# Side-chain replacements in a nanobody directed at a bacterial transposase

The target is a bacterial IS116/IS110/IS902 transposase C-terminal domain-containing protein.

Target sequence: MANNHDPVSYALLQTIHGVGKILALIILYEIENIRRFASVQDFVSYSRLVKCAKESNGKKCGSGGSKIGNAHLKWAFSEAAVFFLNGNEPAKKYLDRLTKKHGKSKALSILAHKLGRAVYFMLKNKEAFDQNKFLNL

Starting nanobody, numbered sequentially rather than by an antibody scheme: QVQLAETGGGLVQPGGARTLSCAASESILSFRSVGWYRQAPGKPRELVAEIFRSGIIEYGDSLKGRFTISRDNAANTVNLQMNNLAPEDTALYYCNAARTTEYGEYDYWGQGTQVTVSS

Computed backbone of the complex, before any changes:
């Protein structure tokens, strides 16, 4: 299993508030090896954390990125965003600001995307999650 | 420009020991990681050991137990202690420093230092 292959990454993922043993295993299993992603943009695209709007700046993409990439990672980061808020007042304040600007559904998607970026750099740099940096505190 | 300088190579007898040192033109803590790779003739370059800014260390699969990487922040060096050397350890050893940014990954390489194990 992923823990037996990469216990460092498994431990690093669990430094994110709300990411426990099961969610960390799912994320690590679906990533396999973070080194296969050459950029954070490749990783978030693979995780289906970004959308490609048909009318965006006039360029065309498929029906978004929903059929390309890893739906399990999208689910995992969406769950991580929800769990991140539980018992985490600074994160709730951050989400409240996003909600006022974008509405609740898009605010959660933005948070999930931000968590996906953080995971990429955490695993590439082998550094623990830094919530103060993440929330710009 | 980042510069990495390797020292400590040379001829060594089987079973011997040797310490390689890598000096960097910038603080070694400014990189994501600093480490050692090696390349024998006709073979691909392979990881020997890597130490991350966090202090986490990784060793190549075939090298555990005989080689030790360490970081000396005061001297601004990353050192590779090699023990019980065998002819199969003969290679050009390179220092590598790495950064990961939003725009991609950047690797910096030294010129390499030759280690030759022969009786």

All structures and binding changes described here are computed predictions, not measurements.

## 1. E58L and G104R

In the nanobody's CDR2, E58 forms salt bridges with target R35 and K126 and rests against the latter, while G104 in CDR3 grazes target A38. With E58L and G104R, the predicted bond with the target is far weaker than in the starting design, which remains the baseline.

The mutant has no reliable docked position. Removing an acid and adding a base plausibly suits this positively charged surface poorly, although the two effects cannot be separated.

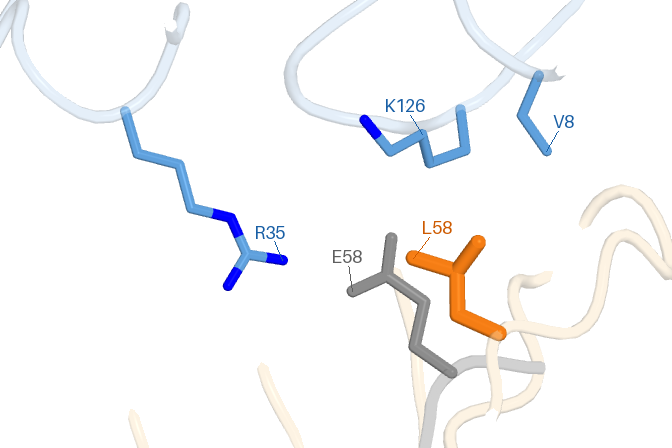
The E58L replacement beside target V8, R35 and K126, with the old side chain in gray, the new one in orange and target residues in blue. These views use one predicted model apiece and draw its polar contacts as dashes; the text counts only contacts that most of the models share.

## 2. R32V and F52W

R32 in CDR1 lies against target N125, and F52 in CDR2 against target N125 and K126. Modelled in complex, the R32V/F52W mutant appears to be a much weaker binder than the baseline and is set aside.

No dependable pose emerges. Valine may be too short to reach the target's N125, or tryptophan too bulky for the space beside it.

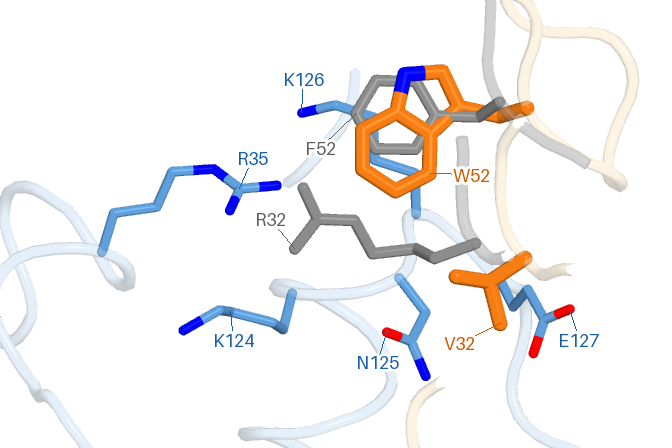
F52W and R32V with target R35, K124, N125, K126 and E127.

## 3. R99D and Y106K

Neither R99 nor Y106, both in CDR3, makes lasting contact with the target. Once R99D and Y106K are made, the nanobody is expected to grip more tightly, and this mutant becomes the baseline.

The new residues also lack steady contacts, so the interface does not directly explain the gain. The pair may influence the loop's shape, or its more negative net charge may suit the basic target site.

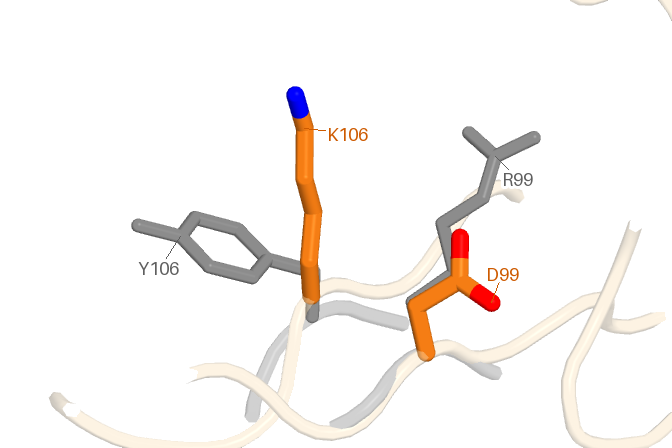
R99D and Y106K, with no target residue near enough to be drawn.

## 4. R32T and I56L

Binder R32 rests on target N125, close to the like charge of target R35, and I56 in CDR2 lies against target V8 and K126. With R32T and I56L, predicted affinity declines sharply, and the baseline stands.

The complex cannot be placed with confidence. Both mutants that shorten R32 have now fared badly, suggesting that its reach matters more than any repulsion. Each carries a second replacement, however, and the different branching of leucine could be responsible here.

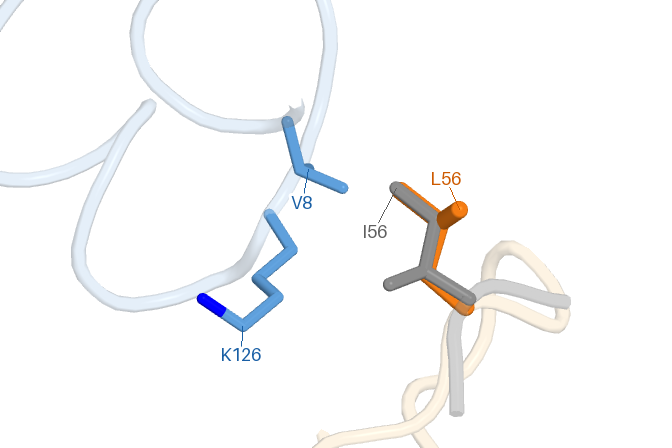
I56L next to target V8 and K126.

## 5. T101I and Y103I

In CDR3, T101 brushes target F121, and Y103 skims target A38, S39 and Q41. Introducing T101I and Y103I brings computed binding down relative to the baseline, so neither is kept.

The isoleucines make the same marginal contacts, and binder T100 gains packing against target Y120. These contacts do not account for the decline, though hydrophobic side chains may offer little at positions that remain largely outside the interface.

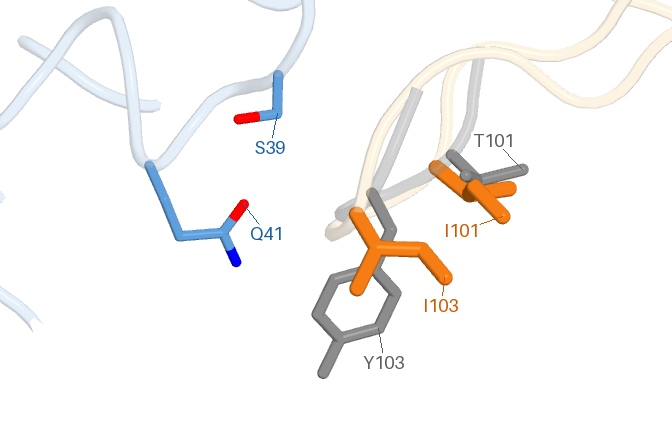
Y103I and T101I with target S39 and Q41.

## 6. F52Y and Y103Q

Binder F52 sits against target N125 and K126, whereas Y103 only skirts target A38, S39 and Q41. In the F52Y/Y103Q mutant, the predicted bond with the target is stronger than in the baseline, and both replacements are carried forward.

Y52 preserves the ring's packing and adds a hydrogen bond to target R35, while Q103 lightly touches target A38 and S39. Elsewhere, binder E58 gains packing on target K126 and I56 loses it on target V8. The hydrogen bond is a possible explanation, but the smaller, polar residue at 103 could equally contribute.

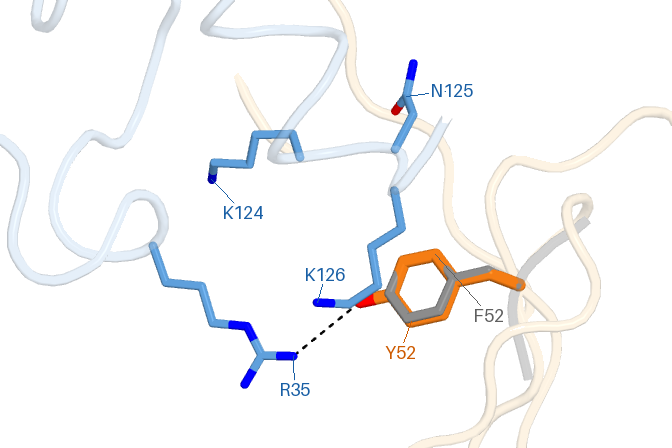
F52Y among target R35, K124, N125 and K126.

## 7. S54A and E105D

S54 in CDR2 hydrogen-bonds to the backbone of target K126, and E105 in CDR3 forms a salt bridge with target K124. The modelled S54A/E105D mutant appears to be a stronger binder and takes over as the baseline.

A54 gives up the hydrogen bond and only grazes target K126 and E127. D105 retains the salt bridge, and binder R32 now lies near the like charge of target K124. The contacts offer no obvious reason for the gain. The shorter acid may hold the lysine with less flexibility, but neither replacement is tested alone.

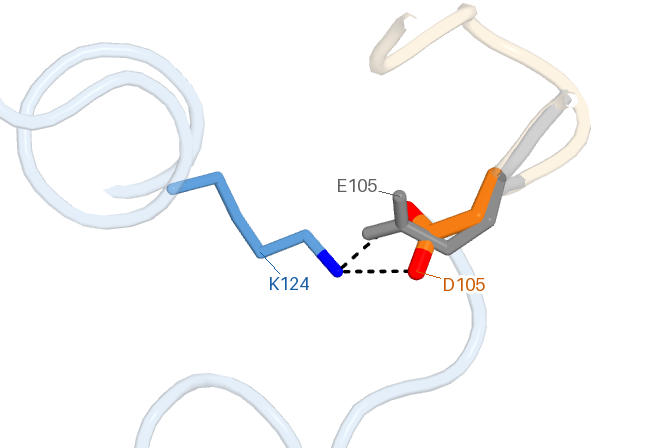
E105D opposite target K124.

## 8. A54Y and D105L

Binder A54 makes slight contact with target K126 and E127, and D105 pairs with target K124. After A54Y and D105L, the nanobody is expected to hold the target much more loosely than the baseline does, and the mutant is dropped.

Y54 packs against target E127, while L105 loses the salt bridge and merely brushes target A38. Binder R32 exchanges its proximity to the charge of target K124 for a hydrogen bond to that residue's backbone, and E102 settles against target V40. The added contacts probably cannot repay the lost charge pair, although the bulk of Y54 may also be costly.

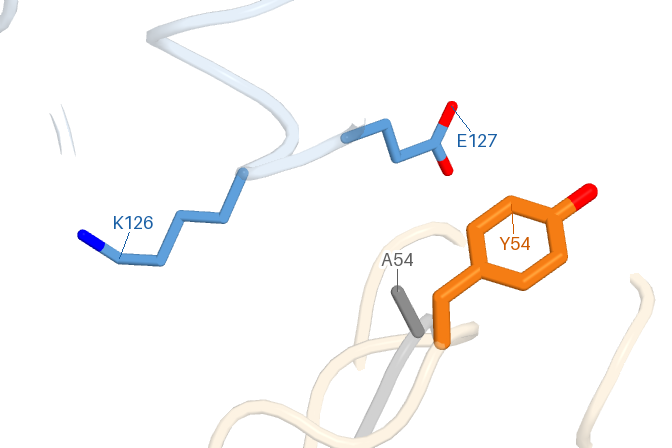
A54Y beside target K126 and E127.

## 9. V34T and I56V

V34 in CDR1 has no persistent target contact, and binder I56 rests on target K126. With V34T and I56V, predicted affinity shows no real departure from the baseline, which is retained.

T34 likewise makes no steady contact, and V56 packs against target V8 as well as K126. Valine keeps the β-branched shape of isoleucine, which may be enough at this position.

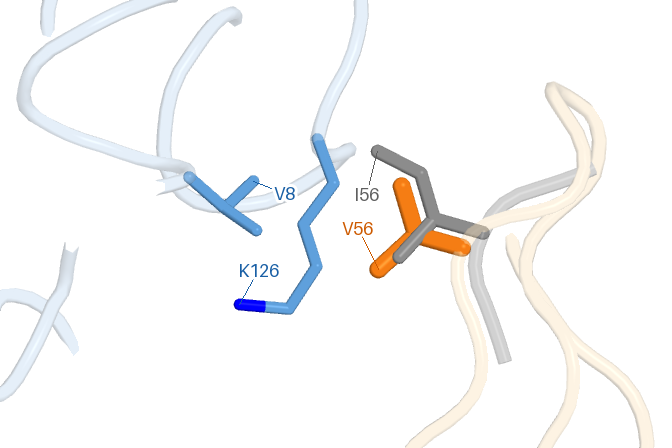
I56V with target V8 and K126.

## 10. Y52D and I56M

Binder Y52 hydrogen-bonds to target R35 and lies against target N125 and K126, and I56 also contacts that lysine. Y52D and I56M together send computed binding far below the baseline and are not adopted.

No trustworthy pose is found. Although aspartate complements the nearby positive charges, it cannot supply the broad packing surface of a ring. The flexible, unbranched methionine may add to the loss.

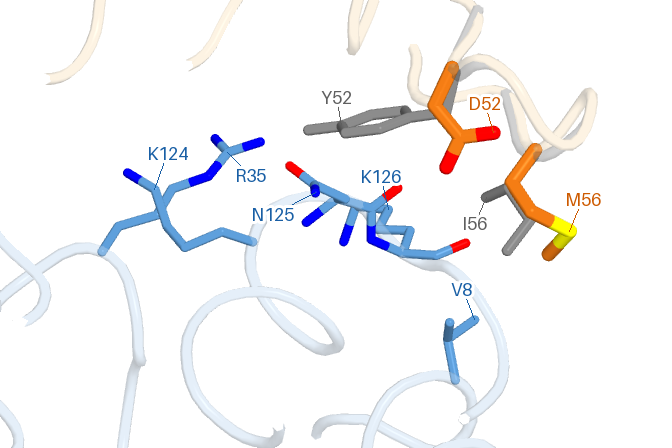
Y52D and I56M, laid onto the baseline's pose, with target V8, R35, K124, N125 and K126.

## 11. T100S and D105T

In the baseline's CDR3, T100 packs against target F121 and K124 and hydrogen-bonds to target N125, while D105 forms its salt bridge with target K124. In the T100S/D105T mutant, the bond with the target is predicted to be weaker, leaving the baseline unchanged.

S100 keeps the threonine's contacts, T105 makes a neutral hydrogen bond to target K124, and binder E102 gains packing on target V40. Losing the charge at 105 is a plausible cause, but the missing methyl group at 100 may matter too.

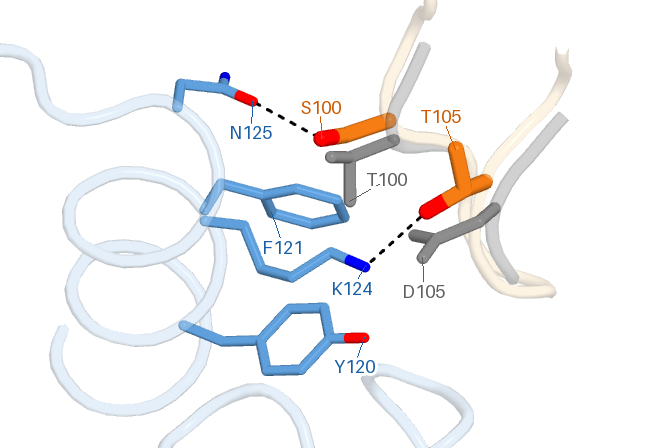
T100S and D105T with target Y120, F121, K124 and N125.

## 12. Y52L and E102D

Binder Y52 engages target R35, N125 and K126, and E102 in CDR3 forms a salt bridge with target R117. Modelled with the target, the Y52L/E102D mutant seems a far weaker binder than the baseline and is discarded.

Its docking is too uncertain to assign contacts. Leucine lacks the flat ring and hydroxyl of tyrosine, and aspartate has less reach than glutamate, so this mutant alone cannot identify the cause.

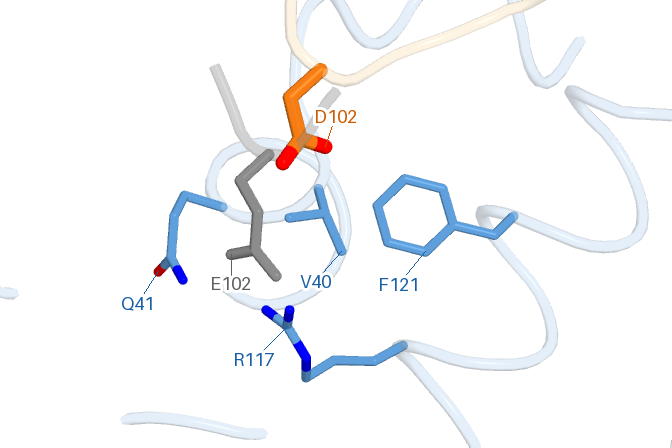
E102D near target V40, Q41, R117 and F121.

## 13. Y52F and E102D

The same acid replacement, E102D, is now paired with Y52F. Binder E102 again starts out bridged to target R117, and Y52 in contact with target R35, N125 and K126. This mutant is expected to grip about as tightly as the baseline, which stays in place.

F52 loses the hydrogen bond but keeps its packing, and D102 maintains the salt bridge while resting on target V40. Because this mutant differs from the previous one only at 52, the earlier loss points to leucine. The aromatic ring appears to matter more than its hydroxyl.

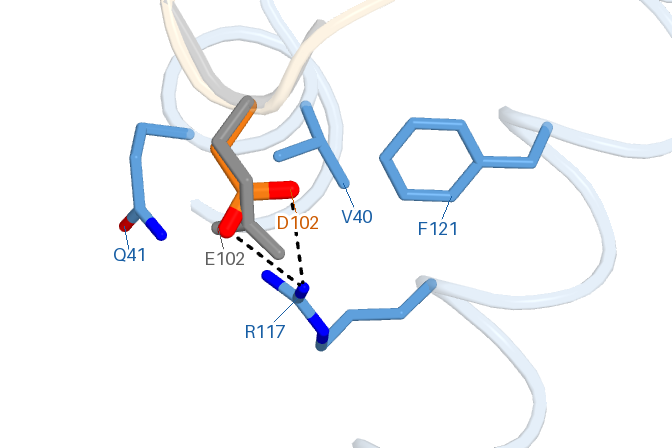
E102D, in the mutant carrying Y52F, with target V40, Q41, R117 and F121.

## 14. Y52W and R53H

Beside Y52, which contacts target R35, N125 and K126, binder R53 forms a salt bridge with target E127. With Y52W and R53H, predicted affinity falls steeply, and the baseline is kept.

The mutant finds no convincing placement. Tryptophan at 52 has now appeared in two such mutants, hinting that its larger ring system fits poorly. Histidine, shorter than arginine and mostly uncharged, would probably also forfeit the salt bridge.

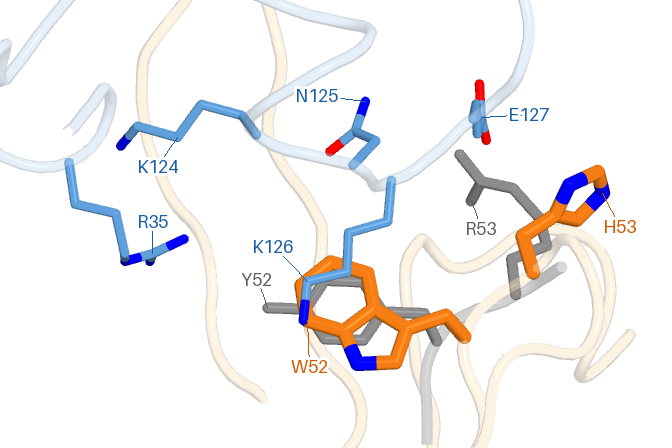
Y52W and R53H with target R35, K124, N125, K126 and E127.

## 15. R53N and I56V

In CDR2, R53 pairs with target E127 and I56 leans on target K126. Combining R53N with I56V lowers computed binding relative to the baseline, and the pair is not retained.

N53 has no stable target contact, while V56 again packs on target V8 and K126. Since I56V is tolerated in mutant 9, the lost salt bridge is the likelier cause.

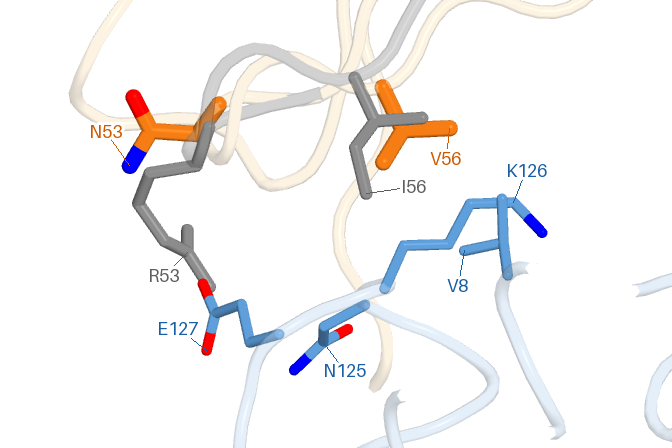
I56V and R53N with target V8, N125, K126 and E127.

## 16. I56V and Q103S

Binder I56 contacts target K126, and Q103 lies at the fringe of target A38 and S39. In the I56V/Q103S mutant, the predicted bond is about as strong as in the baseline, which is not replaced.

V56 once more reaches target V8 and K126, and S103 makes the same faint contacts as glutamine. Position 103 seems to accept polar side chains of different lengths.

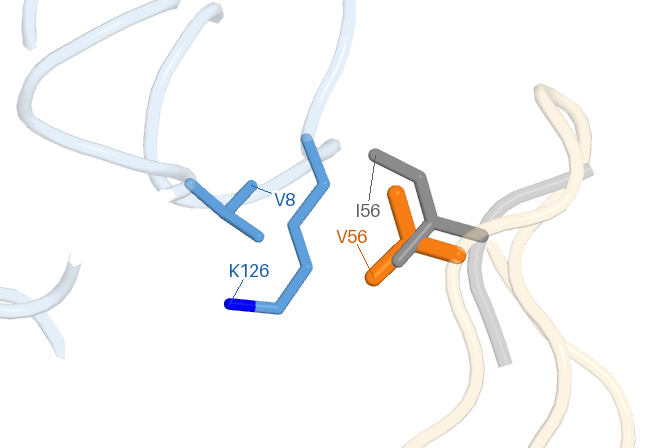
I56V, in the mutant carrying Q103S, beside target V8 and K126.

## 17. T100S and D105E

Binder T100 rests on target F121 and K124 and hydrogen-bonds to target N125, and D105 is bridged to target K124. The modelled T100S/D105E mutant appears to bind much more weakly than the baseline and is not carried forward.

E105 keeps the salt bridge and binder E102 gains packing on target F121, but S100 now only grazes target F121, K124 and N125. Serine holds these contacts in mutant 11, so the combination may be responsible: the longer acid could shift a loop that serine anchors less firmly.

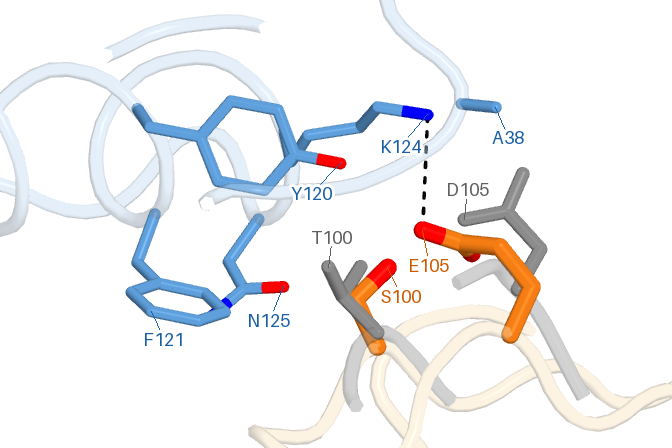
T100S and D105E with target A38, Y120, F121, K124 and N125.

## What the predictions favor

The best design overall is mutant 7, which carries F52Y, S54A, R99D, Y103Q, E105D and Y106K. It has a confidently modelled interface and is predicted to bind far better than the starting nanobody.

Final sequence: QVQLAETGGGLVQPGGARTLSCAASESILSFRSVGWYRQAPGKPRELVAEIYRAGIIEYGDSLKGRFTISRDNAANTVNLQMNNLAPEDTALYYCNAADTTEQGDKDYWGQGTQVTVSS

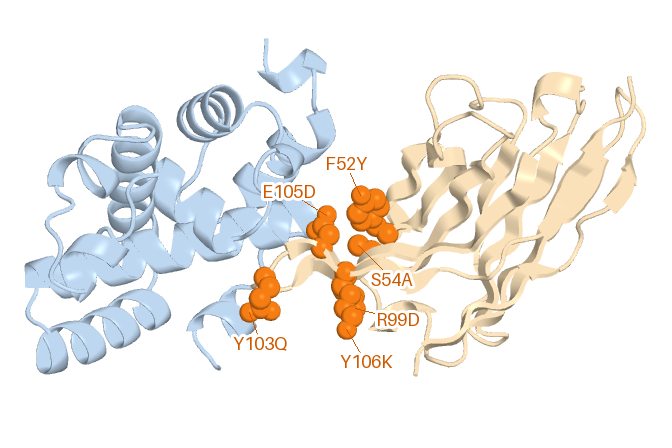
The final complex, with the target in pale blue, the binder in pale orange and side chains that differ from the start as orange spheres.

The predictions favor a binder that meets this largely basic site with acids: E50 and E58 facing target R35, E58 also facing target K126, glutamate or aspartate at 102 facing target R117, and preferably aspartate at 105 facing target K124. The target's acidic E127 is best met by arginine at 53.

For packing, they favor tyrosine or phenylalanine at 52 against target N125 and K126, isoleucine or valine at 56, and threonine at 100 against target F121, K124 and N125. R32 is worth keeping on target N125 despite the nearby positive charges. Alanine at 54, glutamine or serine at 103, and the D99/K106 pair also accompany the best predicted binding.

Because the replacements come in pairs, individual effects remain inferences. The predictions nonetheless argue against removing the charges at 53, 58 or 105, shortening R32 or T100, placing tryptophan or a non-aromatic residue at 52, and adding large or hydrophobic side chains at the edges of the interface.